Mutational analysis of a minibinder against a DUF4037 domain-containing protein

The target is a DUF4037 domain-containing protein from Oscillospiraceae.

Target sequence: MEQKRLDLYTFSERQLILLNTCINAWRGSTFWALMYMQSRLFHAENVDSIYRELQAQPAQYDQIMERYYGIQLIVGAAAAGSPLYRYYAAYLDALDARQRSQAERIRCQWLDLNRLTAARLSALNPHWDASLWSSMFIHNTTLLCDAADQDLLGNYHAISASYLLLDQLACEMGEYMSVGIIRQFHIS

Starting binder: MSKKEEFELNQKFQFLLFKANRIVNDLRVKYSTKKDFEEAYEVVEEVIEAYEELKSKTGIDEFEDVINEFKRIRKQILKVIESFSN

Backbone model:
């Protein structure tokens, strides 16, 4: 059966499977975080089901990191999932309660975790630069927090624009993650 | 449009957008059949139609960014569909 790809890559099929898996892990977390934000701030009836979907997202990232680096990586789970939704949920709770000082403290704690996570990832893989990981994580947190701030103000158009930017960033993080693993483990 | 209706419409279309992005990414990285490209074309068309409706109902110009990105993707997919032997 004739088959094609939308883009021509020089990567092998094994490399492309890993690339796609990494991109989807980051993409899933971002999408469900935004869905949760909208449902939480709107007080929608679907908020609990959306939160459960968000809670399920780290598993894909955790499986990749376990395969290549082992289970000891709480830091890996923190990067893609579990702390993401906990910090974002706390940020959203503070926003909904109009506790601006508390929301800012949570955002700062989250940014500190991003820097720590970037350093820990860089220590695992010589092809992962801590400043680049940190930049991407900080940008991701900033976009999520900005989207929530705008949603609270009733500015729905910012959410769709934020989704496009966050999705592009998820693809960048997934690509960076996968290329570093491919290089370190000589995946051919 | 009521706030509730606007919220529901936006979430519906964001689900569609998420589905479309995953399908298109799969086409970029996996060898896929003509049928797979044709199915992706239909989902991409749904995104375009959905965000044209959202822009029309809300007057929000920023939805044009989504529309234009997916029109570009639709054109790419069509080129590949036309390149298949049958």
């Amino acid at each position: 059966m004739e088959q094609k790809r939308l883009d021509l890559y020089t990567f092998s099929e094994r490399q492309l499977i890993l690339l796609n898996t990494c991109i989807n892990a980051w993409r899933g977390s971002t999408f469900w975080a935004l869905m949760y934000m909208q449902s939480r701030l709107f007080h929608a009836e679907n908020v609990d089901s959306i939160y459960r979907e968000l809670q399920a997202q780290p598993a894909q990232y955790d499986q990749i990191m376990e395969r290549y680096y082992g289970i000891q990586l709480i830091v890996g789970a923190a990067a893609a999932g579990s702390p993401l939704y906990r910090y974002y949920a706390a940020y959203l709770d503070a926003l909904d309660a109009r506790q601006r000082s508390q929301a800012e403290r949570i955002r700062c704690q989250w940014l500190d975790l991003n820097r720590l996570t970037a350093a820990r990832l860089s220590a695992l893989n010589p092809h992962w630069d801590a400043s680049l990981w940190s930049s991407m994580f900080i940008h991701n947190t900033t976009l999520l927090c900005d989207a929530a701030d705008q949603d609270l103000l009733g500015n729905y158009h910012a959410i769709s624009a934020s989704y496009l930017l966050l999705d592009q960033l998820a693809c960048e993080m997934g690509e960076y993650m996968s290329v570093g693993i491919i290089r370190q483990f000589h995946i051919s | 449009m009521s706030k509730k209706e606007e919220f529901e419409l936006n979430q519906k279309f964001q689900f569609l957008l998420f589905k479309a992005n995953r399908i298109v990414n799969d086409l970029r990285v996996k060898y896929s059949t003509k049928k797979d490209f044709e199915e992706a074309y239909e989902v991409v068309e749904e995104v375009i139609e959905a965000y044209e409706e959202l822009k029309s109902k809300t007057g929000i110009d920023e939805f044009e960014d989504v529309i234009n990105e997916f029109k570009r993707i639709r054109k790419q997919i069509l080129k590949v569909i036309e390149s298949f032997s049958n």

All structures and outcomes below are computational predictions of the binding interface, not measurements.

The first mutant changes binder leucine 27 to glutamine and ranks far worse than the starting design. Leu27, in helix 1, packs against target Leu6 and shares a backbone hydrogen bond with it, whereas Gln27 keeps no steady contact. Binder Ile77 also loses Leu6, which suggests that a polar side chain unsettles the nonpolar cluster holding the target's N-terminal segment.

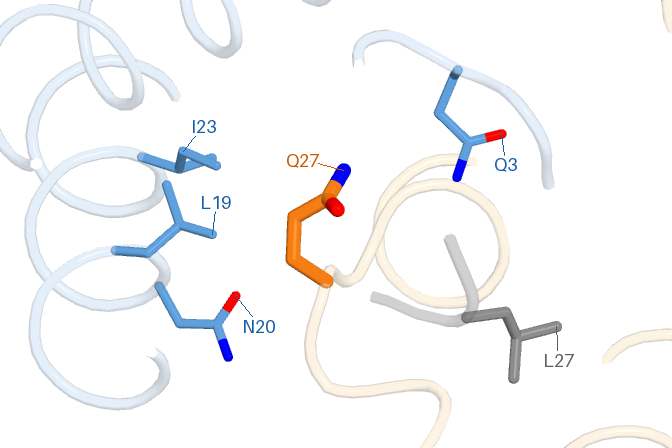
Leucine 27 to glutamine near target Gln3, Leu19, Asn20 and Ile23, with the old binder overlaid on the new pose, the old side chain gray, the new one orange and target residues blue. These views use one predicted model apiece and draw its polar contacts as dashes; some don't hold up in repeat predictions, and the text doesn't count them.

Changing phenylalanine 63 to leucine, in binder helix 3, leaves predicted binding about the same. Both side chains rest on target Ser160, so a smaller hydrophobic residue appears sufficient. The starting design remains the current lead.

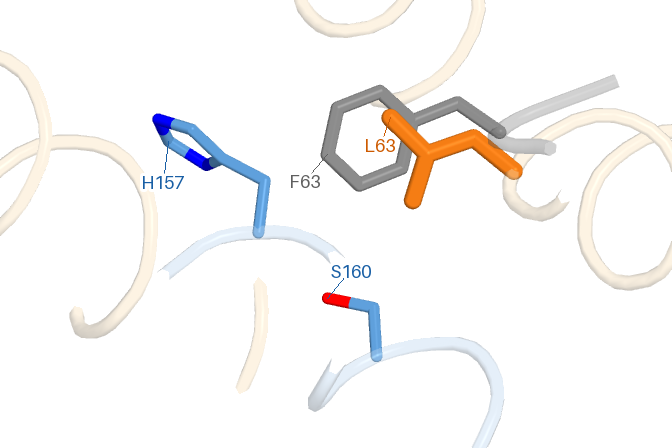
Phenylalanine 63 to leucine beside target His157 and Ser160.

With glutamine 14 to methionine and glutamate 62 to glutamine together, the modelled interface improves. In binder helix 1, Met14 trades a hydrogen bond to target Gln38 for packing against target Leu34 and Tyr163, nonpolar surfaces that suit a flexible hydrophobic chain. In helix 3, Gln62 hydrogen bonds to the backbone of target His157, a residue that Glu62 simply lay against. Either mutation could account for the gain, and both enter the current lead.

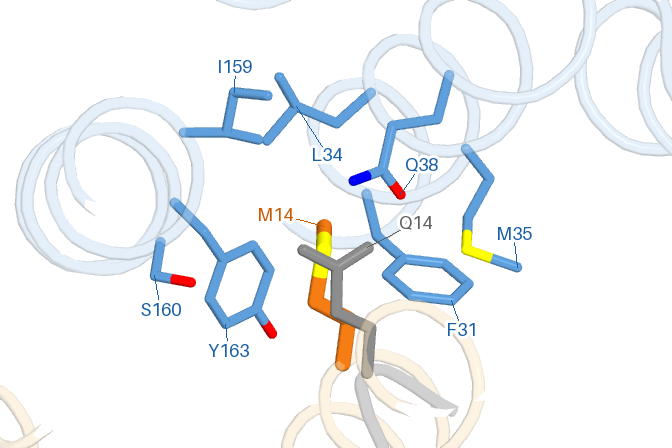
Glutamine 14 to methionine among target Leu34, Met35, Gln38 and Tyr163.

The pairing of glutamine 11 to tryptophan with methionine 14 to valine gives a large predicted loss. Binder Gln11 hydrogen bonds to target Ser39, Asn46 and the Met35 backbone, while Trp11 only packs on Met35. The shorter Val14 touches target Ser160 and Tyr163 but no longer Leu34. The missing polar bonds are a plausible cause, although the two mutations cannot be separated here.

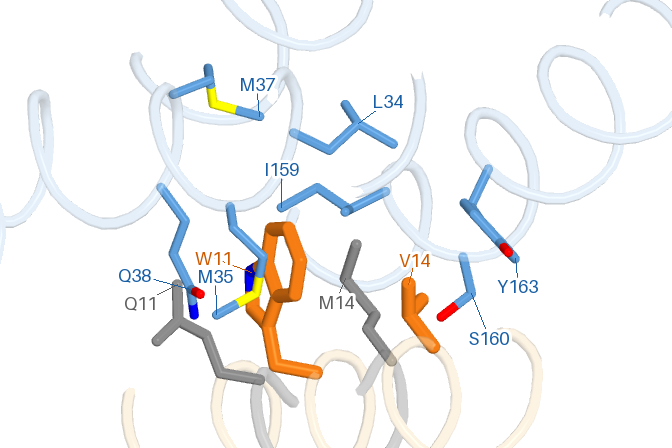
Glutamine 11 to tryptophan and methionine 14 to valine near target Leu34, Met35, Gln38, Ser160 and Tyr163.

Phenylalanine 84 to tyrosine, in the binder's C-terminal tail, has no clear predicted effect. The ring still lies against target Glu2 and Lys4, and Tyr84 adds a hydrogen bond to the Glu2 backbone. Binder Ser83 and Ser85 lose their backbone bonds to the target, perhaps offsetting the addition.

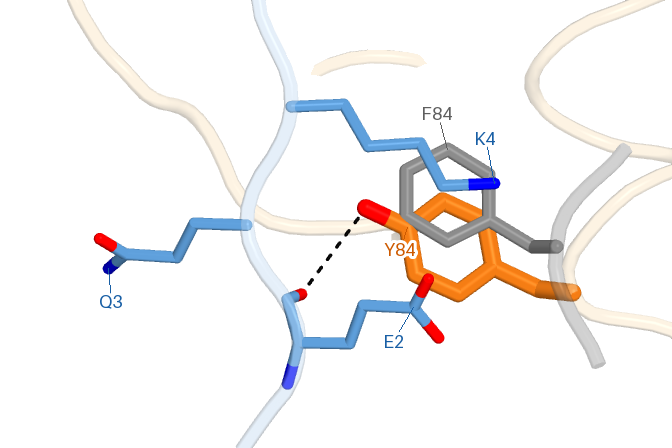
Phenylalanine 84 to tyrosine beside target Glu2, Gln3 and Lys4.

A mutant with phenylalanine 37 to serine, in binder helix 2, ranks level with the current lead. Phe37 covers target Lys4, Arg5 and Leu6, and the small serine makes no lasting contact. That packing seems dispensable, possibly because other binder residues hold the same segment.

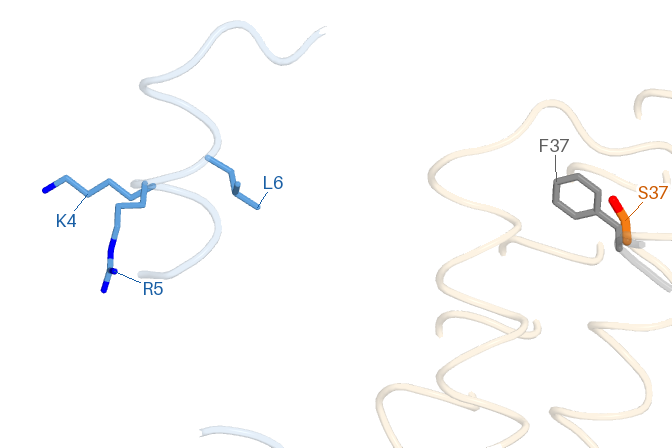
Phenylalanine 37 to serine near target Lys4, Arg5 and Leu6.

For phenylalanine 63 to arginine, the predicted effect is negative. In the current lead, Phe63 packs on target Ser160 and Leu164. Arg63 keeps only Ser160, and neighbouring binder Gln62 loses its bond to the target His157 backbone. Since leucine was tolerated earlier, the site probably prefers a nonpolar side chain to a long charged one.

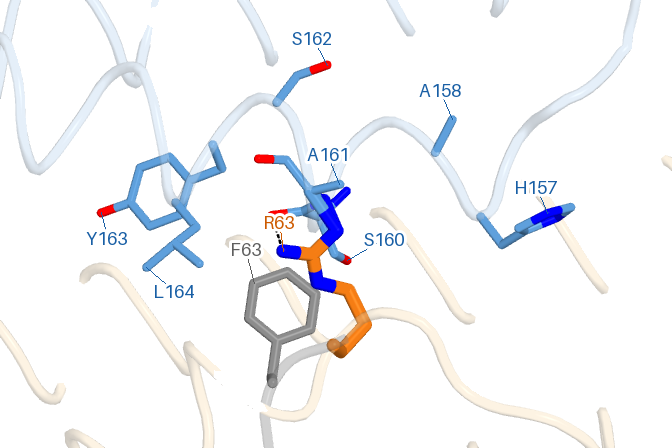
Phenylalanine 63 to arginine near target His157, Ser160, Tyr163 and Leu164.

Combining phenylalanine 15 to leucine with arginine 28 to tyrosine, both in binder helix 1, leaves predicted binding essentially unchanged. Leu15 retains the contact with target Phe31 and adds Met35. Tyr28 only grazes target Leu6 and Leu8, giving up the arginine's packing and its salt bridge to target Asp7. Either that bridge matters little or the leucine compensates.

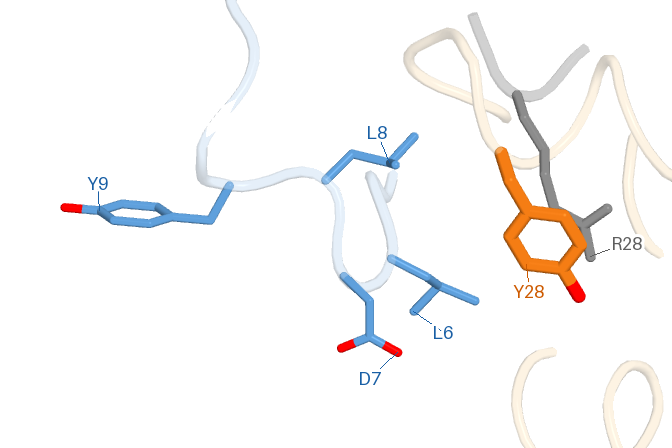
Arginine 28 to tyrosine beside target Leu6, Asp7, Leu8 and Tyr9.

Serine 85 to alanine, in the binder's tail, makes little difference to the ranking. The side-chain hydrogen bond to target Glu2 disappears while the backbone bond persists, so the hydroxyl appears to contribute little.

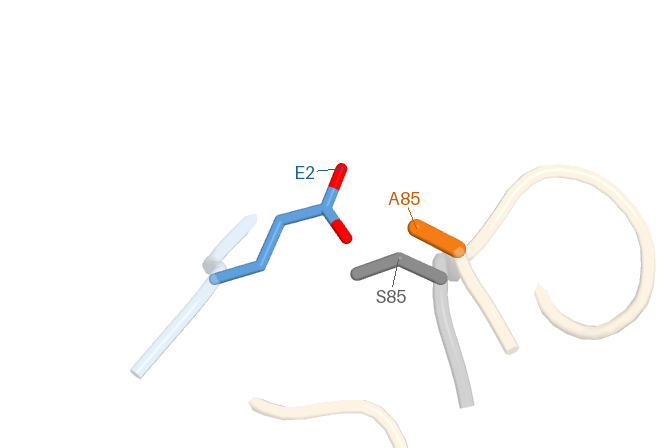
Serine 85 to alanine beside target Glu2.

When phenylalanine 7 to valine accompanies phenylalanine 18 to leucine, the modelled interface deteriorates sharply. Binder Phe7 spans target Gln38, Ser39, Phe42 and Ala44, but valine reaches only Gln38 and Phe42. Further along helix 1, Leu18 keeps target Phe31 and exchanges Gly28 for Arg27. Binder Gln11 also loses its bonds to target Asn46 and the Met35 backbone. Removing the rings may loosen the helix, but neither mutation can be blamed individually.

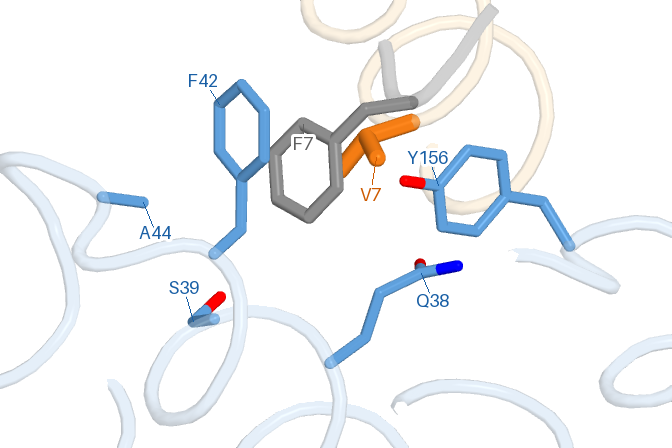
Phenylalanine 7 to valine near target Gln38, Ser39, Phe42, Ala44 and Tyr156.

The mutant carrying lysine 30 to tryptophan and valine 66 to phenylalanine ranks far worse. Both original residues make only glancing contact. Trp30, in the loop after binder helix 1, now packs on target Leu16, and Phe66, in helix 3, on target Leu164. However, binder Leu27 loses its backbone bond to target Leu6, and binder Asp26 shifts from target Asn20 to Asn24. One or both rings may gain their packing by displacing the binder.

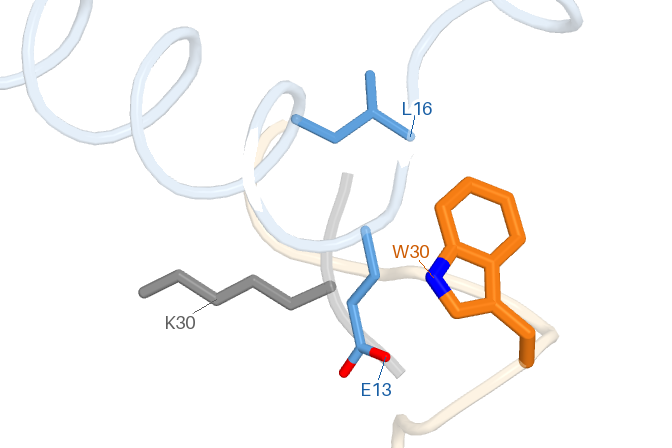
Lysine 30 to tryptophan near target Glu13 and Leu16, with the old binder overlaid on the new pose.

Predicted binding is reduced by valine 29 to asparagine. At the end of binder helix 1, Val29 sits against target Leu16 and Asn20, whereas Asn29 touches only Asn20. The polar amide is probably a poorer partner for the leucine, and it forms no hydrogen bond to the target in return.

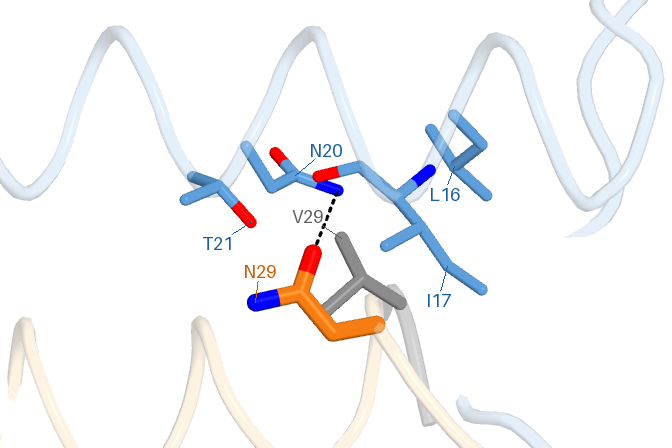
Valine 29 to asparagine near target Leu16, Ile17, Asn20 and Thr21, with the old binder overlaid on the new pose.

Tyrosine 31 to isoleucine, in the adjoining binder loop, yields neither a clear predicted gain nor a loss. Ile31 still packs on target Gln3 and Lys4 but gives up the tyrosine's packing and hydrogen bond with Arg5, which therefore seem unnecessary.

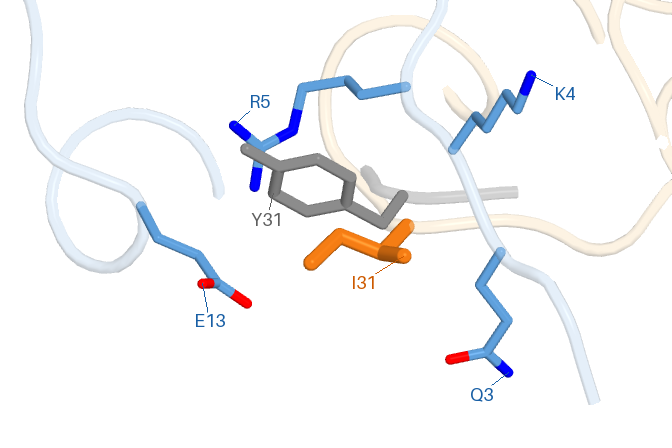
Tyrosine 31 to isoleucine near target Gln3, Lys4, Arg5 and Glu13.

Phenylalanine 18 to histidine produces a predicted gain. Binder Phe18 packs on target Gly28 and Phe31. His18 keeps Phe31, adds Arg27 and Tyr163, and hydrogen bonds to that tyrosine. Imidazole plausibly suits this partly polar site because it offers both a flat ring and bonding nitrogens. Elsewhere, binder Gln11 replaces Asn10 as the hydrogen-bond partner of target Gln38. His18 joins Met14 and Gln62 in the current lead.

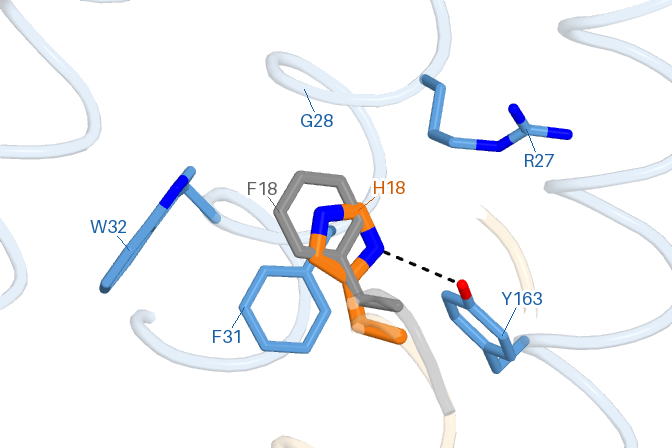
Phenylalanine 18 to histidine among target Arg27, Gly28, Phe31, Trp32 and Tyr163.

The predicted effect of lysine 57 to leucine, in binder helix 2, is neutral. Neither side chain makes steady contact with the target, and the contacts that shift elsewhere bring no evident net change.

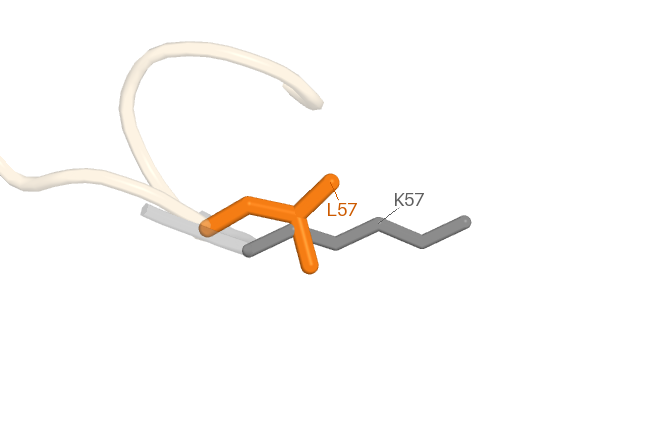
Lysine 57 to leucine, with the old binder overlaid on the new pose and no target residue close enough to draw.

Glutamine 11 to leucine reduces predicted binding greatly. In the current lead, Gln11 packs on target Met35 and Gln38 and hydrogen bonds to Gln38, Ser39 and Asn46. Leucine retains only the Gln38 packing, and binder Phe7 slips away from target Ser39 and Ala44. This single mutation, consistent with the earlier tryptophan mutant, suggests that the site needs the amide's ability to donate and accept hydrogen bonds.

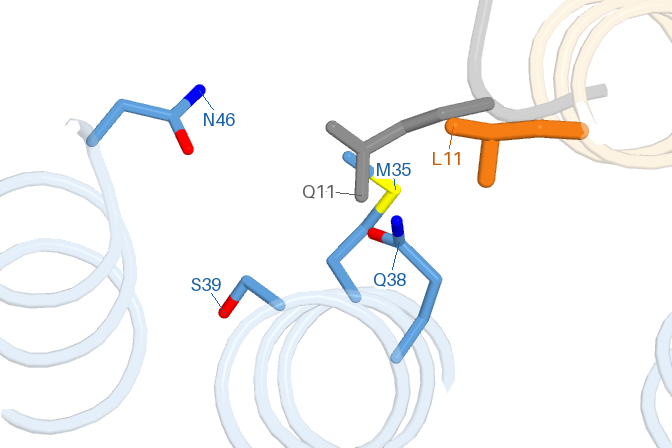
Glutamine 11 to leucine near target Met35, Gln38, Ser39 and Asn46.

Glutamine 11 to leucine combined with lysine 30 to tyrosine ranks worse than the current lead. Leu11 again lacks the glutamine's hydrogen bonds and merely brushes target Met35, Gln38 and Ile159. Tyr30, like the lysine, makes only faint contact around target Lys4, Arg5 and Asn20, now including Ile17. The loss is milder than with Leu11 alone, which the contacts do not readily explain.

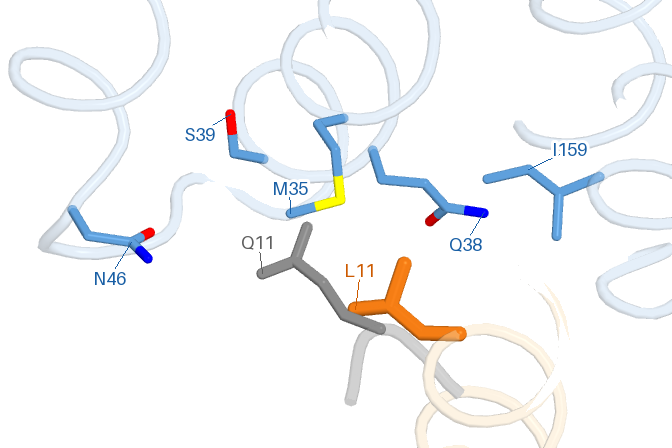
Glutamine 11 to leucine near target Met35, Gln38, Ser39, Asn46 and Ile159.

The best design overall carries glutamine 14 to methionine, phenylalanine 18 to histidine and glutamate 62 to glutamine. It ranks far better than the start, and its interface is predicted with confidence.

Final binder: MSKKEEFELNQKFMFLLHKANRIVNDLRVKYSTKKDFEEAYEVVEEVIEAYEELKSKTGIDQFEDVINEFKRIRKQILKVIESFSN

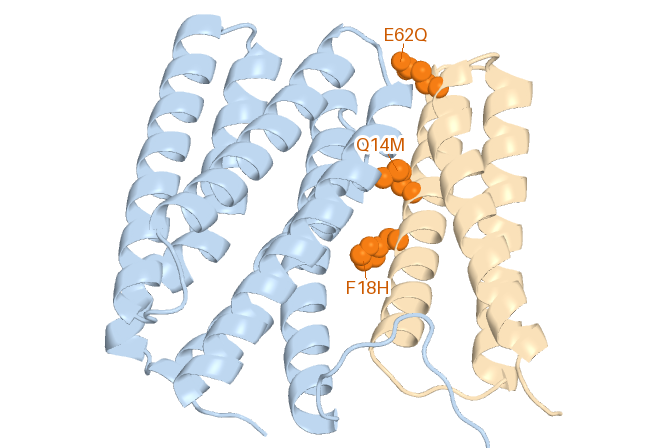
The final complex, with the target pale blue, the binder pale orange and side chains that differ from the start shown as orange spheres.

Against this target, the predictions favor an interface carried mainly by binder helix 1. Position 11 calls for glutamine, bonding to target Gln38, Ser39 and Asn46, and position 18 for a polar ring that packs on target Phe31 and bonds to Tyr163. Nonpolar side chains suit position 27, by target Leu6, and position 29, by target Leu16 and Leu19. In helix 3, position 63 accepts phenylalanine or leucine. Evidence from paired mutations only also supports a large ring at 7, methionine at 14 against the nonpolar patch around target Tyr163, and glutamine at 62 beside target His157. Positions 31, 37, 57, 84 and 85 tolerate the substitutions tried, as do 15 and 28 together. The models argue against hydrophobic replacements at 11, polar amides at 27 or 29, arginine at 63, and bulky rings introduced jointly at 30 and 66.